# Mutating a nanobody against a Thermococcus HEPN domain protein

The starting design is a 123-residue nanobody that sits against helices and adjoining loops of a HEPN domain-containing protein from Thermococcus. All structures and binding effects described here are predicted rather than measured.

Target sequence: MPDFDPKGFKLVGDYLSSLNNDSGAPPRDAINRTAVGRYYYSAFLQLREVLKNGLKKYPPSLCDKDLRDFIASLEGGSPHAAIIAFLEALKEEINDVRIRQVHNSMVYLRSLRNAADYDLKEMPEIKTPRGSEKVNFSSQSYVRKAQRKYSFVENLLDDEDGDKLEDIIRVRKNTVIDCIKRALKTLR

Starting nanobody: QVQLQESGGGLVQAGGSLRLSCAASGRNYIFVIMGWFRQAPGKEREFVTAINKKGEVLNYADSVKGRFTISRDNAKNTAYLQMNSLKPEDTAVYYCAGAFYYGTELNEEDAYWGQGTQVTVSS

This is the structural model for those sequences.
Amino acid sequence: MPDFDPKGFKLVGDYLSSLNNDSGAPPRDAINRTAVGRYYYSAFLQLREVLKNGLKKYPPSLCDKDLRDFIASLEGGSPHAAIIAFLEALKEEINDVRIRQVHNSMVYLRSLRNAADYDLKEMPEIKTPRGSEKVNFSSQSYVRKAQRKYSFVENLLDDEDGDKLEDIIRVRKNTVIDCIKRALKTLR
Amino acid sequence: QVQLQESGGGLVQAGGSLRLSCAASGRNYIFVIMGWFRQAPGKEREFVTAINKKGEVLNYADSVKGRFTISRDNAKNTAYLQMNSLKPEDTAVYYCAGAFYYGTELNEEDAYWGQGTQVTVSS
């Protein structure tokens, strides 16, 4: 259990999204650029913790070099790419439509966060699973879209009525190991 | 694959009632949000109502408040639209929609859609 709960970043995103456009407030573009980053990092950190905690509980008979290398990627090497590559592999192996939606949501959120952080154009163009999209960070619609993409991830992590990601990792160990091996090939 | 199938449409006189059903395929997952949209000839598709998986109604369009009631049965993975006091203005194709995200609205890009069922209200 981490000392900081990554769901706190989601709450910061919601706070920023709710700020009024009063005179003296920071530019809406800057507020929204900051907010979308919080949704991405909240989702990313939650996924990383679920993966790390579940994989570290695997028995020694499953703890080969590939598993150790993947955990190392999560802890410092290439954690963003590792999570996306794992989800890409997992969506092909588990018959659960939510996994494909979470993979697509993380790809979208990462692209949106990259534009929010680094692209100074008024209407940056991002690549998404559905193609190219121009983004207007002054518009609340893109913050609401980030919230919606975050909520797909939340549903896989916290769904009371279906299997959670942590349960898939705990129960489907051989499938998860195969997905890790495919993800490592992608990471090189 | 996720599929939605509407039923219960038809021809009815003004003042009458109809009950639409929307059955979702599969029982391994329930939609977080289910709802109804409608599209009259020559008009854009418009929101009617939506309900979350706890059975809480998210909203009703102003034009249907007090006359339409949404409900759902999670065990059957089915949503219902009870339409009372029907008016000729309610004539449209009614579409069921569902989504796997939390929120207060159904977004067209991230929702699954049924094929639609015709409702015709004659004067």

Residues are numbered sequentially along each chain, not by an antibody scheme. The binder's third variable loop, CDR3, supplies most of the interface. Its Phe100 and Tyr101 meet target Phe152, while Asp110 forms salt bridges with target Arg148 and Lys149. In CDR1, Tyr29 rests against target Asp96 and Val97, and in CDR2, Lys53 pairs with target Asp159 and Asp161.

Every mutation is in the binder. Each design is built from and compared with the parent sequence, the best so far.

## Design 1: Tyr101→Arg

With Tyr101→Arg, computed binding goes down sharply. The tyrosine lies against target Arg148, Ser151 and Phe152, whereas the mutant cannot be placed reliably. Arginine probably sacrifices aromatic packing while bringing positive charge to an already positive patch.

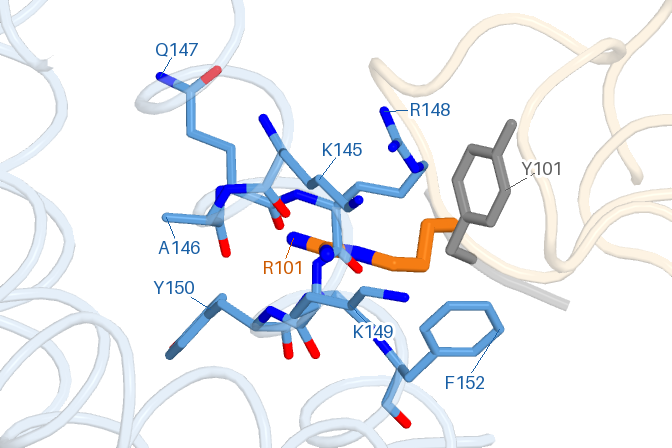
Tyr101→Arg laid onto the parent pose, with the old side chain gray, the new one orange, and target residues, including Arg148, Ser151 and Phe152, blue. Dashes in these pictures mark polar contacts in a single prediction; the text follows the consensus of the predictions, so the two can differ.

## Design 2: Asp110→Ser

Asp110→Ser is strongly disfavored by the calculation. Aspartate touches target Phe152 and pairs with target Arg148 and Lys149. Neutral serine cannot form those salt bridges, which may explain why no convincing complex emerges.

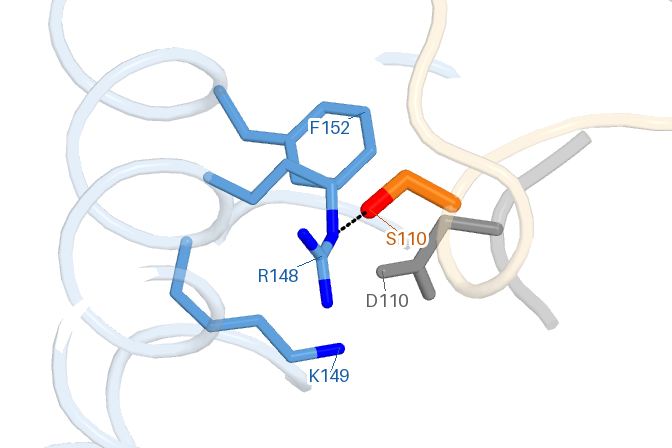
Asp110→Ser beside target Arg148, Lys149 and Phe152.

## Design 3: Asp110→Glu

Asp110→Glu leaves computed binding about the same. Glutamate preserves the packing and salt bridges, suggesting that charge matters more here than exact length. The parent sequence keeps aspartate.

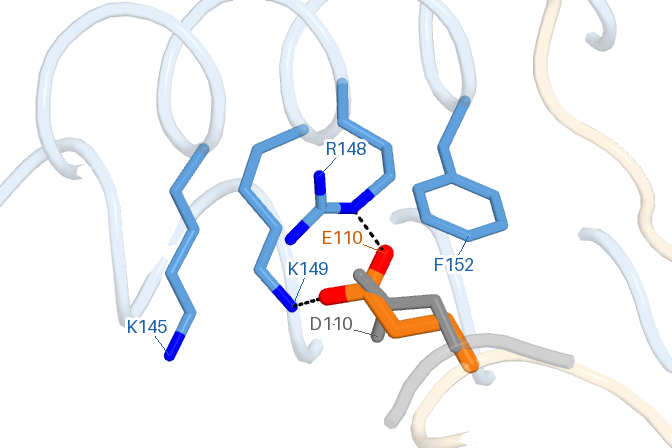
Asp110→Glu with target Lys145, Arg148, Lys149 and Phe152.

## Design 4: Tyr112→His

Tyr112→His is expected to enhance affinity. Both rings touch target Gln101, but histidine adds a hydrogen bond to it, while binder Phe100 loses contact with that glutamine. The smaller polar ring may suit the amide better. His112 enters the parent sequence.

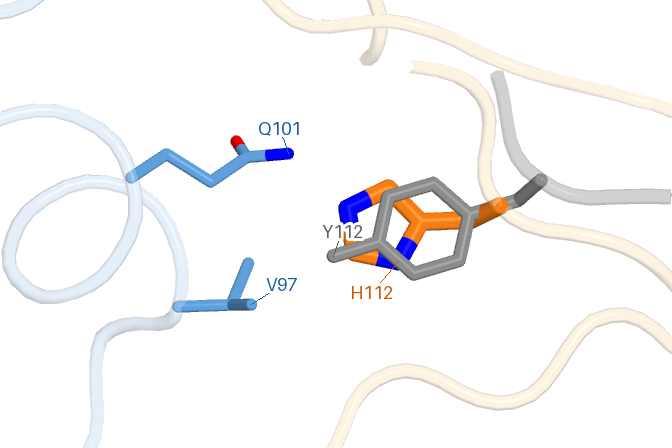
Tyr112→His near target Val97 and Gln101.

## Design 5: Asn28→Thr, Glu105→Asp, His112→Tyr

Together, Asn28→Thr, Glu105→Asp and His112→Tyr are computed to be highly unfavorable. In the parent, Asn28 shares a backbone hydrogen bond with target Asp163, His112 bonds to target Gln101, and Glu105 has no consistent partner. The mutant's position is uncertain, so the contacts cannot identify the cause.

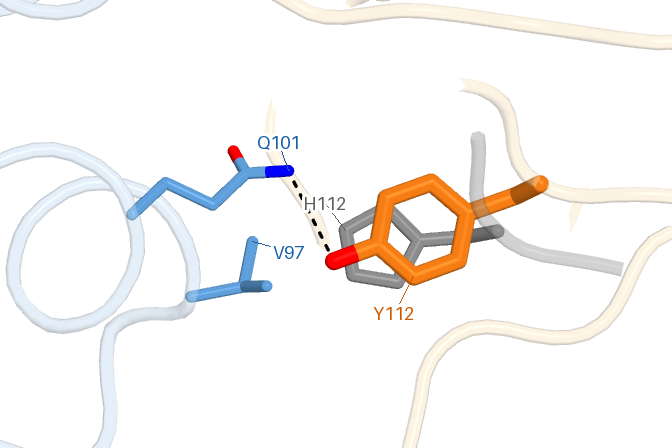
His112→Tyr beside target Val97 and Gln101.

## Design 6: Tyr101→Thr

Tyr101→Thr is expected to reduce affinity greatly, and no dependable pose results. Threonine retains a hydroxyl but is probably too short to cover target Arg148, Ser151 and Phe152 as the ring does.

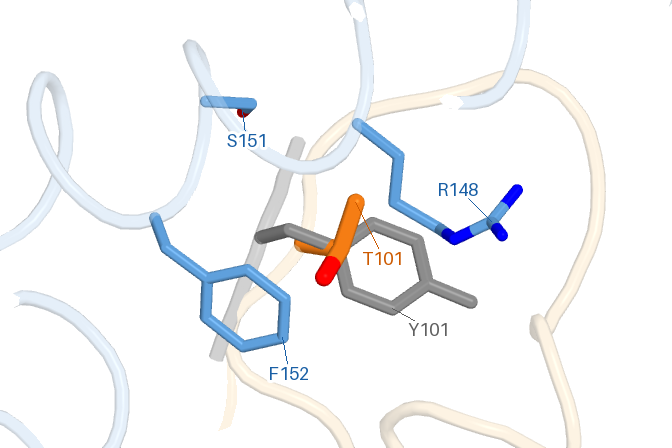
Tyr101→Thr laid onto the parent pose, with target Arg148, Ser151 and Phe152.

## Design 7: Ile30→Asn, Tyr101→Thr, Asn107→Glu

Combining Ile30→Asn, Tyr101→Thr and Asn107→Glu sends computed binding far down. The parent's Ile30 touches target Asp161 and its Asn107 touches target Arg148, but the new contacts are unresolved. Threonine at 101 is damaging alone, so little can be learned about its companions.

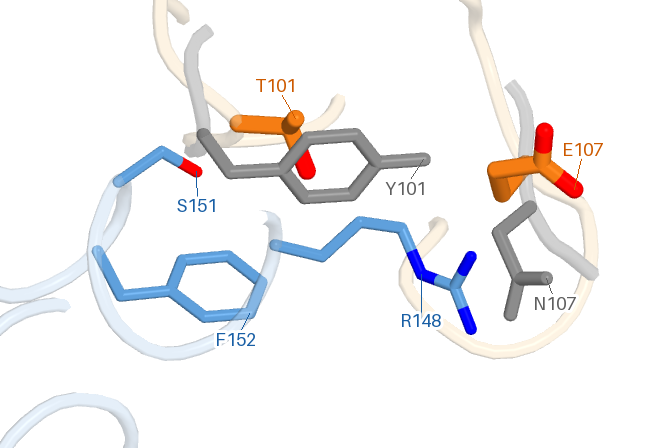
Tyr101→Thr and Asn107→Glu with target Arg148, Ser151 and Phe152.

## Design 8: Tyr101→Ile

The calculation heavily disfavors Tyr101→Ile and finds no reliable placement. Hydrophobicity alone seems insufficient: a branched side chain lacks the flat face that tyrosine offers target Arg148 and Phe152.

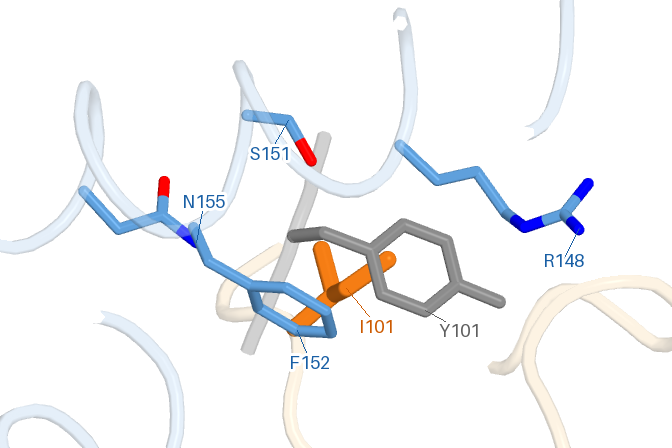
Tyr101→Ile among target Arg148, Ser151, Phe152 and Asn155.

## Design 9: Val32→Phe

Val32→Phe is computed to be very unfavorable. Valine only grazes target Asn155, yet its replacement leaves the complex ill defined. The large ring may crowd the interface or the binder's own loops, though the contacts do not establish this.

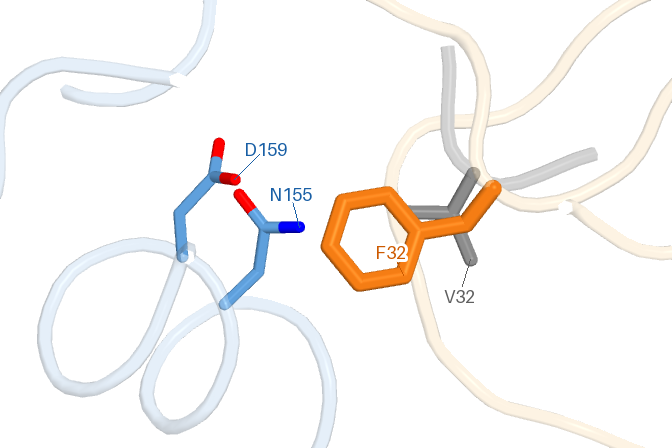
Val32→Phe near target Asn155 and Asp159.

## Design 10: Asn28→Pro, Asn107→Asp, His112→Tyr

Computed binding goes down with Asn28→Pro, Asn107→Asp and His112→Tyr. Proline, which has no backbone NH, loses the hydrogen bond to target Asp163. Asp107 adds a salt bridge to target Arg148, and Tyr112 still bonds to target Gln101. Binder Tyr102 also loses a hydrogen bond to target Asn155. The losses may outweigh the gains, but no mutation is isolated.

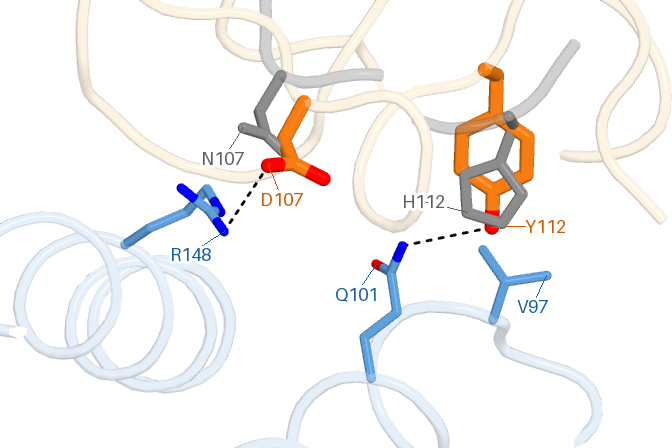
His112→Tyr and Asn107→Asp with target Val97, Gln101 and Arg148.

## Design 11: Phe100→Thr, Tyr101→Leu, Asp110→Glu

Phe100→Thr, Tyr101→Leu and Asp110→Glu are jointly expected to reduce affinity severely. Both rings that meet target Phe152 disappear, and no clear binding mode remains. Since glutamate at 110 is tolerated alone, the aromatic losses are the likelier cause.

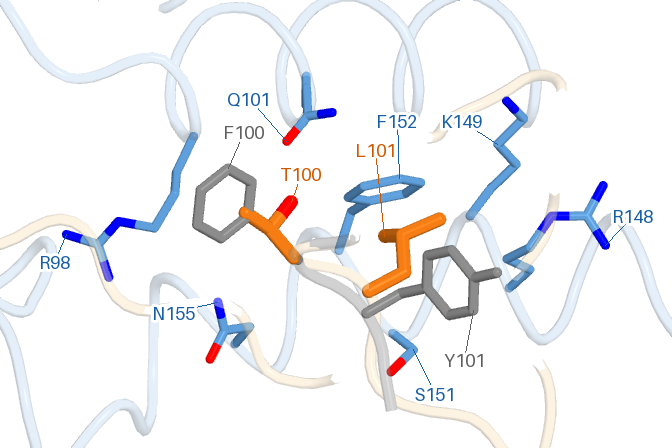
Phe100→Thr and Tyr101→Leu laid onto the parent pose, near target Arg98, Arg148 and Phe152.

## Design 12: Val32→Lys, Asn107→Asp, His112→Tyr

The set Val32→Lys, Asn107→Asp and His112→Tyr is disfavored by the calculation. Lys32 gains salt bridges to target Asp159 and Asp161, as Asp107 does to target Arg148. However, binder Lys53 loses its bridge to target Asp159, and Tyr112 lacks histidine's hydrogen bond to target Gln101. The new lysine may partly compete for a partner already in use.

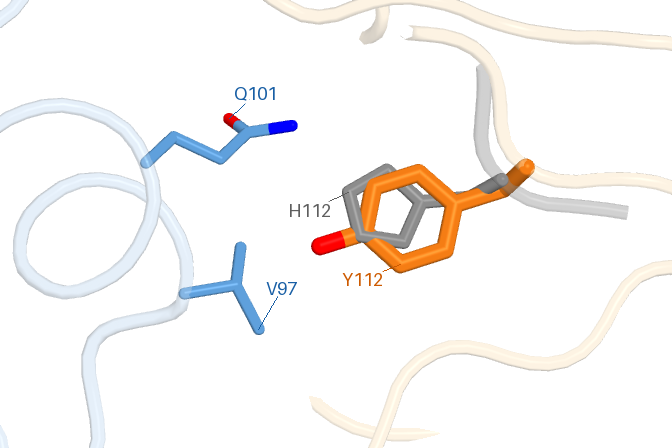
His112→Tyr with target Val97 and Gln101.

## Design 13: Ile30→Lys, Tyr102→Glu, His112→Asn

With Ile30→Lys, Tyr102→Glu and His112→Asn, computed binding goes up. Lys30 touches target Asp161 as isoleucine does, and its charge may suit that acidic loop. Glu102 keeps a backbone hydrogen bond to target Ser151, but gives up tyrosine's contacts with target Glu154 and Asn155 and puts a like charge near the former. Asn112 only brushes target Val97 and Gln101.

These contacts do not explain the gain, and no single mutation can take credit. All three join the parent sequence.

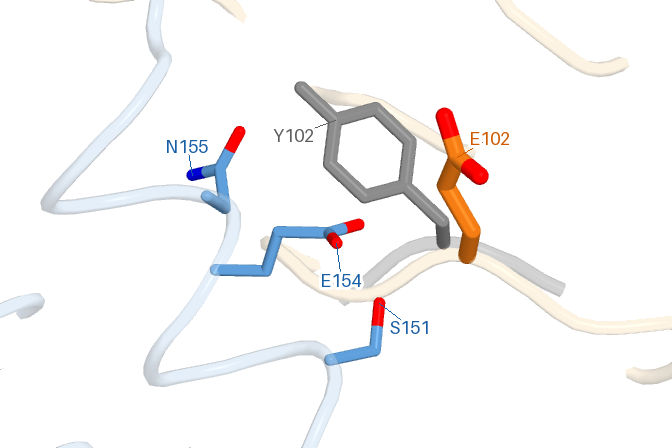
Tyr102→Glu beside target Ser151, Glu154 and Asn155.

## Design 14: Tyr29→Leu

Tyr29→Leu is computed to be unfavorable. In the current parent, tyrosine lies against target Asp96 and Arg98, and leucine keeps only the latter. Binder Glu109 also loses its packing against target Arg130. Leucine seems to retain bulk while making less use of it.

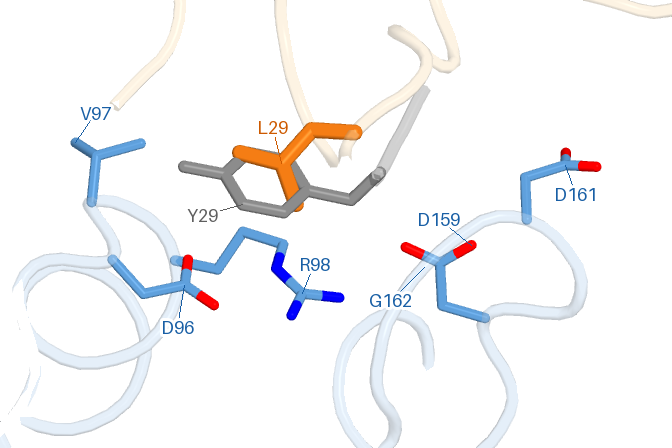
Tyr29→Leu with target Asp96, Val97, Arg98 and Asp161.

## Design 15: Phe100→Leu

Phe100→Leu is expected to reduce affinity. Leucine still meets target Arg98 and Phe152, but contact with target Val97 and a backbone hydrogen bond to target Asn155 are lost. The broader phenyl ring probably fills this site better.

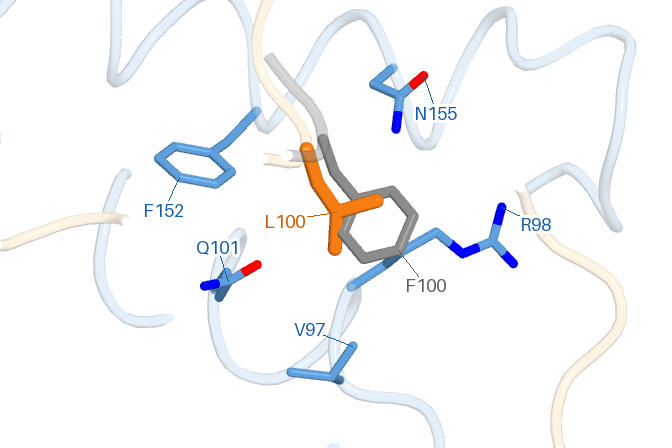
Phe100→Leu among target Val97, Arg98, Phe152 and Asn155.

## Design 16: Tyr29→Ala

Tyr29→Ala is strongly favored by the calculation. Alanine gives up the packing against target Asp96 and Arg98 and makes no lasting contact itself. Binder Asn28 takes over, hydrogen bonding to that aspartate and resting against that arginine, while binder Arg27 gains a salt bridge to target Asp163. A very small side chain may let CDR1 settle in a way that neither tyrosine nor leucine allows. Ala29 is carried forward.

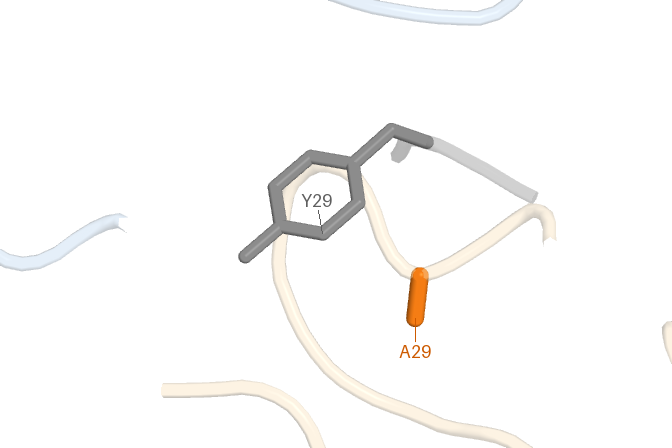
Tyr29→Ala, with the old binder laid onto the new pose and no target residue close enough to draw.

## Design 17: Phe100→Ile, Asn107→His, Asn112→Val

Phe100→Ile, Asn107→His and Asn112→Val together bring computed binding steeply down. The parent's Phe100 spans target Val97, Arg98 and Phe152, its Asn107 touches target Arg148, and its Asn112 makes only marginal contact. The mutant has no trustworthy pose. Losing the ring plausibly contributes, but the effects cannot be separated.

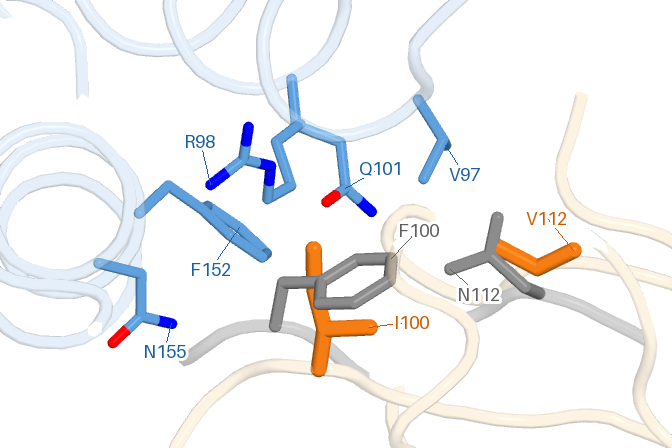
Phe100→Ile and Asn112→Val near target Val97, Arg98, Gln101 and Phe152.

## Design 18: Phe100→Gly, Tyr101→Leu, Asn112→Asp

The combination of Phe100→Gly, Tyr101→Leu and Asn112→Asp is computed to be deeply unfavorable. Both rings beside target Phe152 are again removed, and glycine may also loosen CDR3. Without a reliable complex, the role of Asp112 is unknown.

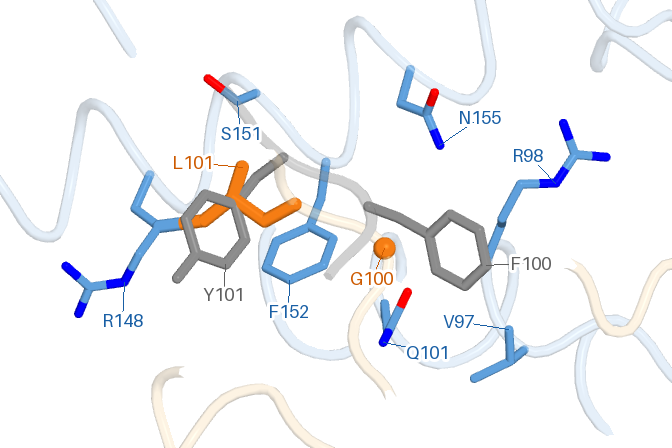
Phe100→Gly and Tyr101→Leu with target Val97, Arg98, Arg148 and Phe152.

## The resulting sequence

Design 16 is the best overall, with predicted binding far above that of the start. It carries Tyr29→Ala, Ile30→Lys, Tyr102→Glu and Tyr112→Asn, the last by way of histidine.

Final nanobody: QVQLQESGGGLVQAGGSLRLSCAASGRNAKFVIMGWFRQAPGKEREFVTAINKKGEVLNYADSVKGRFTISRDNAKNTAYLQMNSLKPEDTAVYYCAGAFYEGTELNEEDANWGQGTQVTVSS

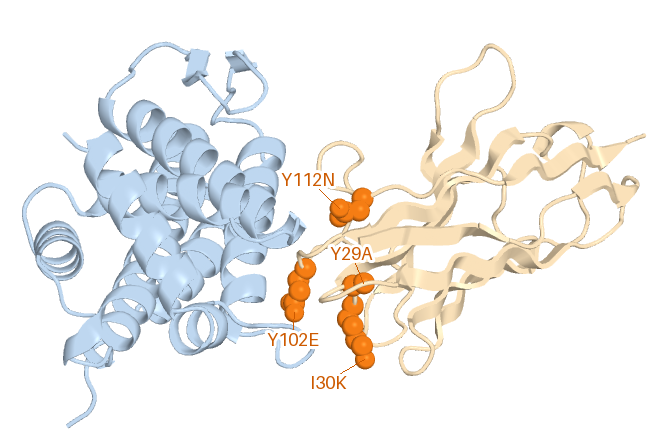
The whole final complex, with the target pale blue, the binder pale orange, and side chains that differ from the start as orange spheres.

## What this target wants from a binder

The predictions favor aromatic side chains at binder positions 100 and 101: phenylalanine against target Val97, Arg98 and Phe152, and tyrosine against target Arg148, Ser151 and Phe152. They also favor an acid at binder position 110, either aspartate or glutamate, to pair with target Arg148 and Lys149.

In CDR1 they favor alanine at 29, apparently freeing binder Arg27 and Asn28 to engage the surface around target Asp96 and Asp163. Binder Lys53 pairs with target Asp159 and Asp161, though it is never varied, and binder Lys30, Glu102 and Asn112 are supported only as a group.

The predictions argue against replacing either central ring with a nonaromatic residue, removing the charge at binder position 110, or placing phenylalanine at 32 or leucine at 29. Extra salt bridges do not ensure better computed binding when existing contacts are lost along the way.